Q: What chemical problem does this site on an IS110 family transposase from Hyphomicrobiales pose for an antibody?

A: Acidic side chains and arginines lie close together across helices, strands and loops, with nonpolar patches among them. A binder has to cover those patches while satisfying nearby charges of both signs. The structures and binding outcomes here are all computed predictions, not measurements.

Q: The target sequence is: MPRTSPSRLARDLTPVHSHAAAVDIGATMHVAAVSPRCDPEPVRTFGTFTGDLQRLADWFEPCRVATVALEATGVSWIPLYEVLTQRGFAVS

The starting antibody Fv is: VH: EVQLQESGPSLVKPSQTLSLTCSVTGDSKNVKYLNWIRKFPGNKLEYMGYISRFGYTYYNPSLKSRISITRDTSKNQYYLQLNSVTTEDTATYYCARSTSNFNLDYWGQGTTLTVSS VL: DVLMTQTPLSLPVSLGDQASISCRSSQSFVSEYDNYFLEWYLQKPGQSPKLLIYKASNRFSGVPDRFSGSGSGTDFTLKISRVEAEDLGVYYCFQSIYYPFTFGAGTKLELK

The two are predicted to dock like this:
């Protein structure tokens, strides 16, 4: 069972700082959050295919995201890590 | 250098759907975000939304149930659809390019739409 | 939504005057964090808007140095040191850091 639902993830994942973002990595979807100062809908869900990961990054760019924290088990994070670092985000 | 040009009808009746096209020529690969903006009578500007180069769309919540932004990358064309128009949608519509900094640095010439019965 | 309040709404000038246009936001742009994604645009009669200033103070390519932008937090100013005829039109500030992105209502720079 995933550790988070969208509602709980919104509480736990939403960053305090407007330059920070977080992603809960799943096998079939990723749940990403930005500061609610940036976007009044600060939690969004993306698919896991390459196009979906690029669209996630396209959302992060106008939000002025600088750092991204990935929450994952296993290796499902690697493709997103690669997209985000290619796009210039600092991933931890 | 990029050039943008809007096209579409100049007159639409209330309750109809507005459909506009933005054609991009020149350095079309430097369009990271294609934005739609409109200017109302009285000179007020409203940011409507964008589509990114990978197809992520953002819509101003004031328009969210009525607006759709799409593209055809093979034609370098972007489309604005606005459903259920009223006289309050009478405006000049612009498309504009932005980079990741969201500087609206190149704008089309604008196309004026009147909504009237 | 972030409200961008411009003052004055109309600014009559003589050519050669200094001009100063104010833009105030309803929310603070934290300088190091938000990098002041605040722009100024000019729309001349019969033309599309053109970018003048980005990041509050940087002149866009081809913009004369008589234009300068400044400000921080909630208060931003566009100054024109010597107004020329080609400077007449409507000036808009624009914020692109907080969704939805918003314009000010405009300041019409016009001859007395």

How are residues identified?

A: HC and LC mark the antibody's heavy and light chains, each numbered sequentially. Every other residue belongs to the target.

Q: The opening step is HC Phe54Thr/LC Phe37Tyr/LC Ile97Tyr. HC Phe54 lies against target Gln54 and Asp58, its backbone hydrogen-bonding to Arg55 and Asp58. LC Phe37 rests on Arg64, and LC Ile97 grazes Cys38, Pro62 and Arg64. What happens?

A: The design ranks worse, so the start remains the current lead. LC Tyr97 gains hydrogen bonds to Ser18, His19 and Arg37, and LC Tyr37 stays on Arg64. HC Thr54 bonds to Asp58 but lacks the old backbone bonds, a loss that may outweigh the gains.

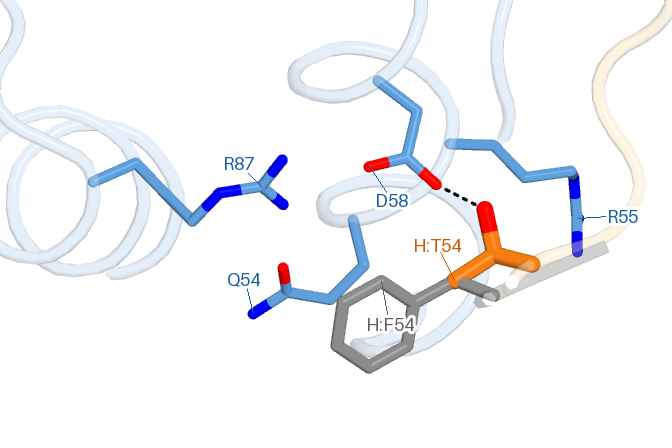
HC Phe54Thr is shown near target Gln54, Arg55, Asp58 and Arg87, with the old side chain gray, the new one orange and the target blue. Only one of the repeated predictions is pictured each time, with dashes for its possible hydrogen bonds; a bond that most other predictions lack is treated as absent in the text.

Q: And HC Arg53Asn/HC Phe102His/LC Phe37Met? HC Arg53 sits near the like-charged Arg87, HC Phe102 covers Pro62, and LC Phe37 meets Arg64.

A: This is a far poorer predicted binder, with no reliable placement on the target. Weaker packing on Pro62 or Arg64 could be responsible, but the mutations cannot be separated.

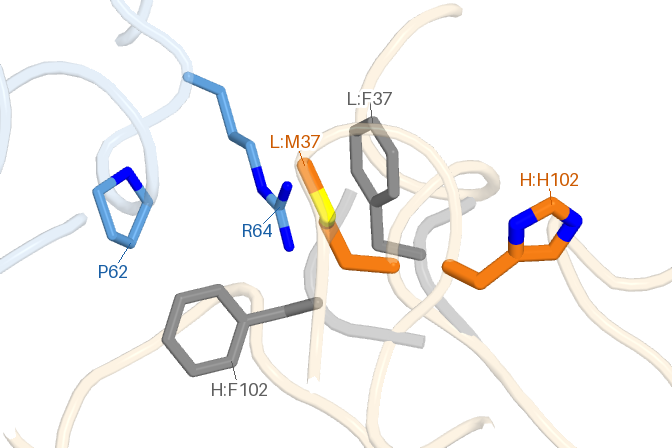
HC Phe102His and LC Phe37Met are overlaid on the earlier pose beside target Pro62 and Arg64.

Q: What about HC Tyr56Gln/LC Phe37Tyr? HC Tyr56, in CDR-H2, hydrogen-bonds to Arg44 and contacts Phe46, Arg55 and Trp59, while LC Phe37 lies on Arg64.

A: The modelled interaction gets stronger, and this becomes the current lead. HC Gln56 fits against Arg55, Asp58 and Trp59, the HC Thr57 backbone bonds to Arg44, and LC Tyr37 keeps its Arg64 contact. A slimmer, flexible side chain may let CDR-H2 settle better, though either mutation could supply the gain.

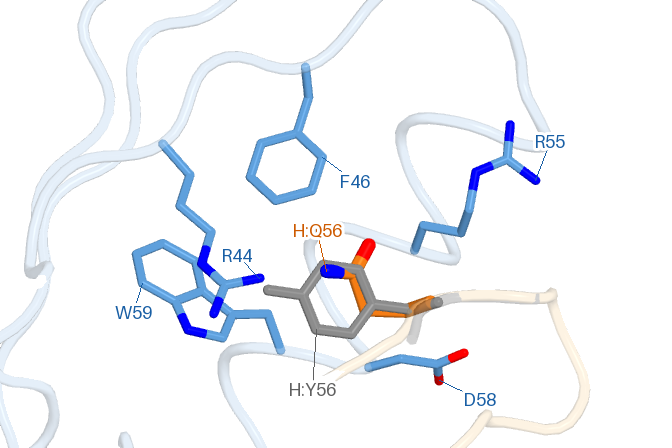
HC Tyr56Gln appears among target Arg44, Phe46, Arg55, Asp58 and Trp59.

Q: Next is HC Phe54Tyr/HC Tyr58Asp/LC Tyr99Leu. HC Phe54 sits on the helix at Gln54 and Asp58, and HC Tyr58 brushes Arg44. LC Tyr99 pairs backbones with Cys38 and contacts Asp39, Pro62 and Cys63.

A: The variant ranks far worse and finds no dependable pose. An aspartate might be repelled by the target's acidic loop, or leucine might cover that loop less well than a ring.

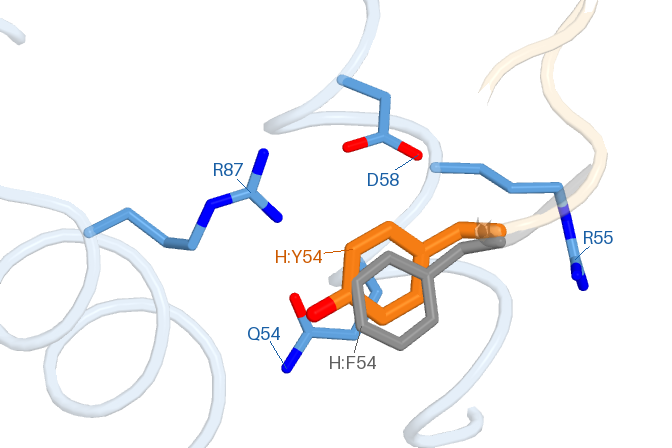
HC Phe54Tyr is superimposed on the earlier pose near target Gln54, Arg55, Asp58 and Arg87.

Q: How does HC Phe54Tyr/HC Phe102Met/LC Ile97Tyr fare? The phenylalanines rest on the Gln54 helix and on Pro62 respectively, and LC Ile97 hardly reaches the target.

A: It is predicted to strengthen binding and becomes the current lead. The pose shifts: HC Tyr54 adds packing on Arg55, and HC Met102 stays on Pro62. LC Tyr97 hydrogen-bonds to Ser18, His19 and, through backbone, Arg37, while lying against His19, Arg37 and Arg64. Tyrosine's ring and hydroxyl plausibly suit these polar surfaces, although the credit is shared. The previous step's failure now seems more likely to involve its other mutations.

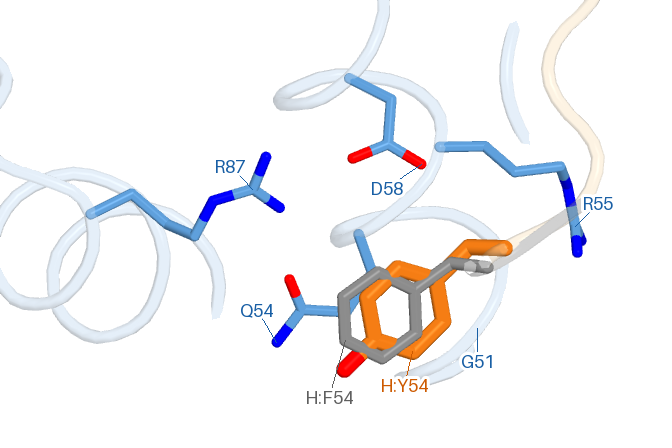
HC Phe54Tyr is drawn with target Gly51, Gln54, Arg55, Asp58 and Arg87.

Q: Consider LC Tyr98Phe/LC Tyr99Arg in CDR-L3. LC Tyr98 leans on Arg37, and LC Tyr99 bonds to that residue's backbone while covering Cys38, Asp39 and Pro40.

A: Here the modelled interaction gets weaker. LC Phe98 still meets Arg37. LC Arg99 forms a salt bridge with Asp39 but approaches Arg44, and LC Tyr97 loses its bonds to His19 and Arg37. With opposite charges so close, attracting one may mean being repelled by the other.

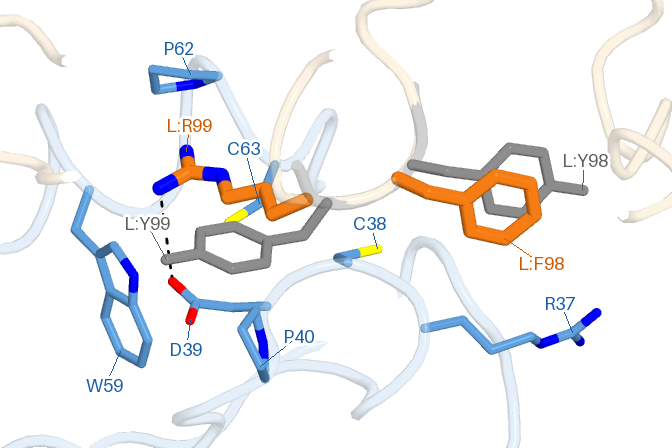
LC Tyr98Phe and LC Tyr99Arg are shown with target Arg37, Cys38, Asp39, Pro40, Trp59, Pro62 and Cys63.

Q: What of HC Tyr54Asp/LC Ser96Asn? HC Tyr54 spans Gln54, Arg55 and Asp58, and LC Ser96 hydrogen-bonds to Arg64.

A: The pair is predicted to destabilize the complex greatly. LC Asn96 preserves the Arg64 bonds. HC Asp54 makes a salt bridge with Arg55 but sits near Asp58, which HC Ser52 no longer holds. Charge repulsion and the missing ring are the likely costs.

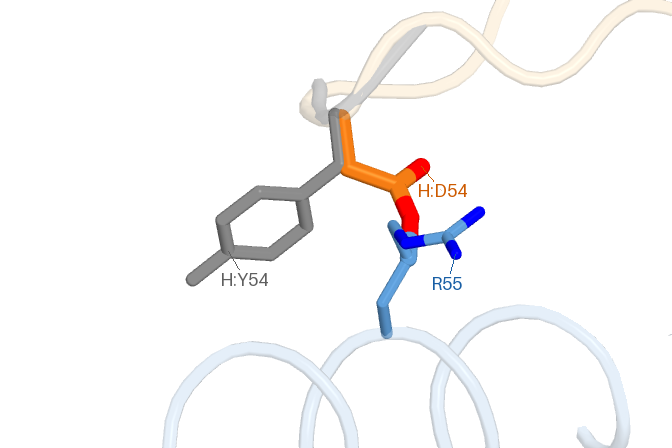
HC Tyr54Asp is shown by target Arg55, with the old binder overlaid on the new pose.

Q: Then comes HC Arg53Pro/HC Tyr58Asn. The old residues only skim Asp58 and Cys38, respectively.

A: This is a better predicted binder and takes over as the current lead. HC Asn58 hydrogen-bonds to both Asp39 and Arg44, as a neutral amide with a donor and an acceptor can. HC Pro53 makes little contact, but may stiffen the loop and removes a charge that began near Arg87. Neither contribution is isolated.

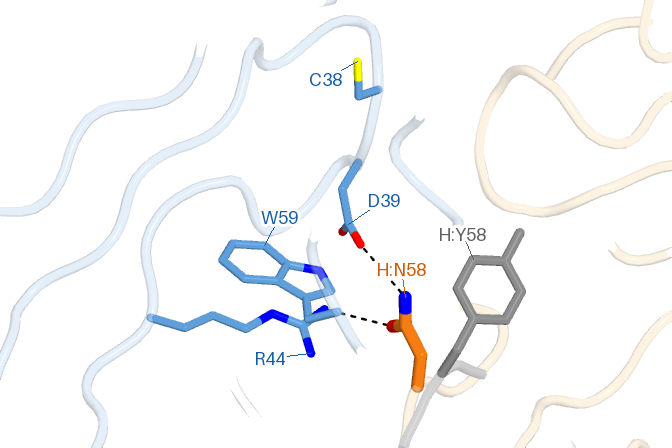
HC Tyr58Asn appears beside target Cys38, Asp39, Arg44 and Trp59.

Q: What follows from HC Tyr50Leu/HC Ser100Leu? HC Tyr50 presses on Pro62, and HC Ser100, in CDR-H3, hydrogen-bonds to Glu61 and through backbone to Arg64.

A: The modelled interaction gets much weaker, and no pose is trustworthy. Leucine offers neither a flat face for the proline nor a hydroxyl for the glutamate, and either loss might matter.

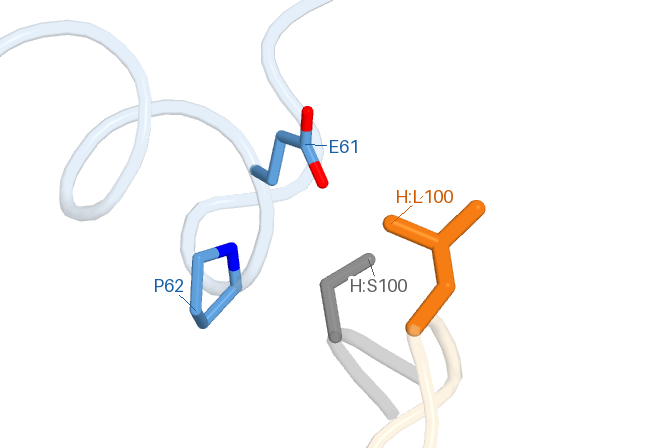
HC Ser100Leu is placed on the earlier pose near target Glu61 and Pro62.

Q: And HC Tyr50Glu/LC Pro100Leu, where the old residues contact Pro62 and Pro40, respectively?

A: It ranks far worse, in a different pose. HC Glu50 forms a salt bridge with Arg64, and LC Leu100 has no consistent contact. The ion pair apparently cannot replace the packing on the target's prolines.

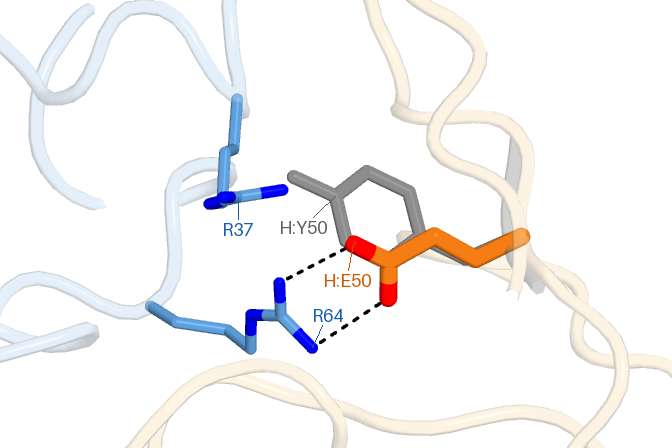
HC Tyr50Glu is shown with target Arg37 and Arg64, the old binder overlaid on the new pose.

Q: Suppose HC Tyr54Phe/LC Tyr37Phe/LC Tyr97Ile restores those starting residues. HC Tyr54 covers Gln54, Arg55 and Asp58, LC Tyr37 meets Arg64, and LC Tyr97 contacts Arg64 and bonds to His19.

A: That is predicted to weaken binding sharply, leaving the placement uncertain. The starting design accommodates all these residues, so their value seems to depend on the surrounding mutations.

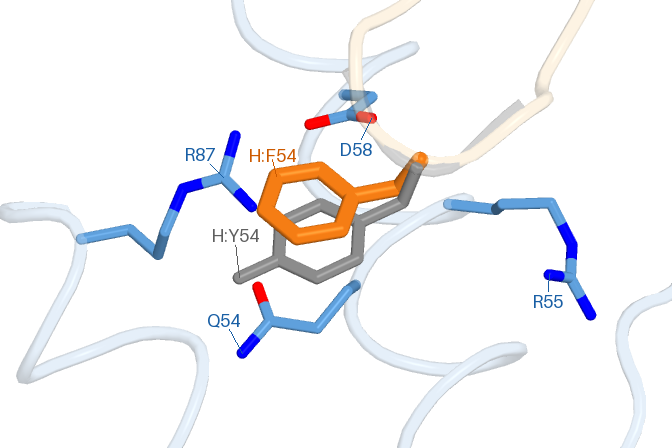
HC Tyr54Phe is overlaid on the earlier pose with target Gln54, Arg55, Asp58 and Arg87.

Q: How about HC Tyr50Phe/LC Tyr99Asn? HC Tyr50 lies on Pro62, while LC Tyr99 pairs backbones with Cys38 and covers Asp39 and Pro40.

A: The result is a much poorer predicted binder without a credible pose. Losing the LC ring is a plausible cause, but the missing HC hydroxyl cannot be excluded.

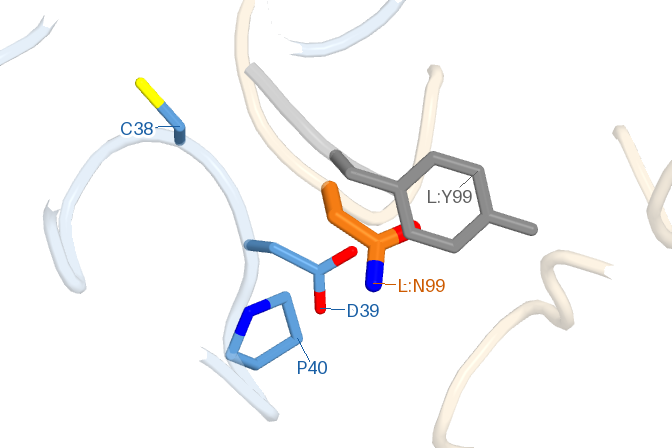
LC Tyr99Asn is set on the earlier pose beside target Cys38, Asp39 and Pro40.

Q: What does HC Tyr54Phe/LC Tyr37Phe do? These tyrosines rest on the Gln54 helix and on Arg64, respectively.

A: It ranks far worse, with no convincing pose even though LC Tyr97 is retained. At least one of the hydroxyls appears important in this design, though the contacts do not explain why.

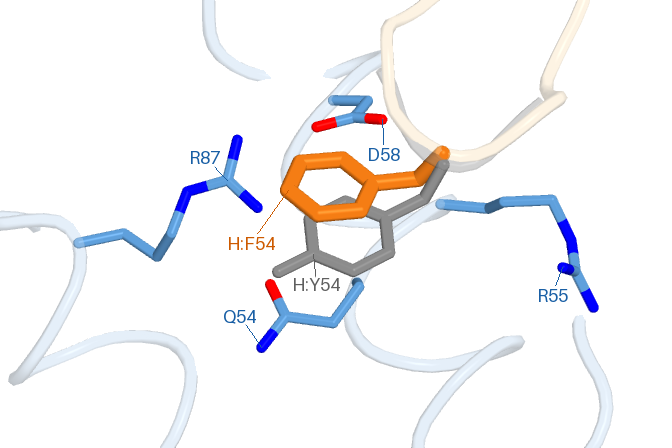
HC Tyr54Phe is drawn on the earlier pose against target Gln54, Arg55, Asp58 and Arg87.

Q: Take HC Tyr50Trp/HC Gly55Ala. HC Tyr50 contacts Pro62, and HC Gly55 just grazes Arg55 and Asp58.

A: Predicted binding is about unchanged, so the current lead stays. HC Trp50 reaches Trp59 as well as Pro62, and HC Ala55 remains peripheral. HC Gln56 gains hydrogen bonds to Arg44 and Arg55, while HC Ser100 loses its bonds to Glu61 and Arg64, so the changes may cancel.

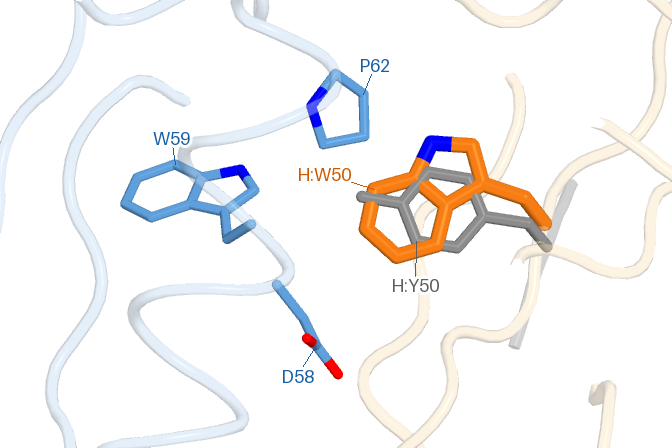
HC Tyr50Trp appears with target Asp58, Trp59 and Pro62.

Q: And HC Tyr54Arg/LC Tyr97Arg/LC Tyr98Trp? HC Tyr54 covers Gln54, Arg55 and Asp58, LC Tyr97 engages His19 and Arg64, and LC Tyr98 bonds to and lies on Arg37.

A: These mutations are predicted to destabilize the complex severely, and no reliable pose emerges. The new arginines would probably face Arg55 and Arg64, and tryptophan lacks the hydroxyl that may hold Arg37.

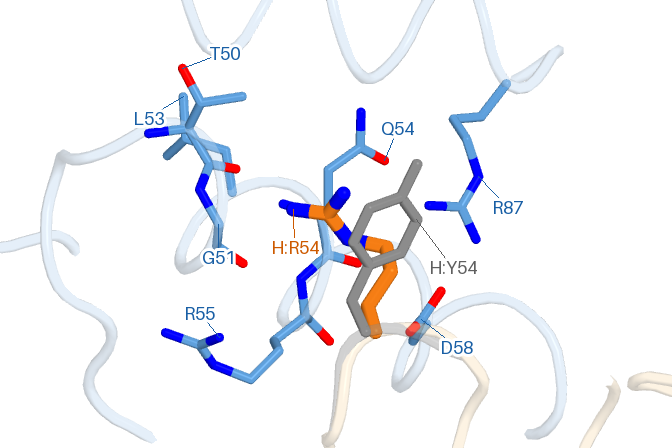
HC Tyr54Arg is overlaid on the earlier pose among target Thr50, Gly51, Leu53, Gln54, Arg55, Asp58 and Arg87.

Q: Which design is best overall?

A: The lead carrying HC Arg53Pro/Phe54Tyr/Tyr56Gln/Tyr58Asn/Phe102Met and LC Phe37Tyr/Ile97Tyr ranks far better than the start, with a confidently predicted interface.

Its sequence is: VH: EVQLQESGPSLVKPSQTLSLTCSVTGDSKNVKYLNWIRKFPGNKLEYMGYISPYGQTNYNPSLKSRISITRDTSKNQYYLQLNSVTTEDTATYYCARSTSNMNLDYWGQGTTLTVSS VL: DVLMTQTPLSLPVSLGDQASISCRSSQSFVSEYDNYYLEWYLQKPGQSPKLLIYKASNRFSGVPDRFSGSGSGTDFTLKISRVEAEDLGVYYCFQSYYYPFTFGAGTKLELK

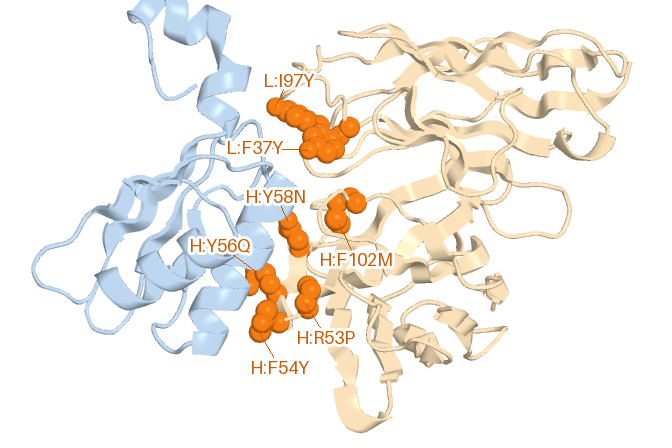
The whole final complex shows the target in pale blue, the binder in pale orange and the side chains that differ from the start as orange spheres.

Q: What does this target want from a binder?

A: The predictions favor neutral side chains that combine packing with hydrogen bonding. Tyrosines suit HC 54 on the Gln54 helix, LC 37 and LC 97 around Arg64 and His19, and LC 98 and LC 99 along the Arg37 to Pro40 loop. Target Pro62 is covered by HC Tyr33, HC Met102 and a large aromatic at HC 50, either tyrosine or tryptophan.

Compact polar residues complete the interface: HC Ser52 at Asp58, HC Gln56 at Arg55, HC Asn58 between Asp39 and Arg44, HC Ser100 at Glu61 and LC Ser96 at Arg64. HC Lys64 keeps a salt bridge to Glu41.

The predictions disfavor stripping the rings from HC 50, HC 54 or LC 99, removing the HC 54 and LC 37 hydroxyls together, and adding charges where the target presents both signs side by side. Because the mutations come in groups, these preferences are inferences about combinations more than verdicts on single residues.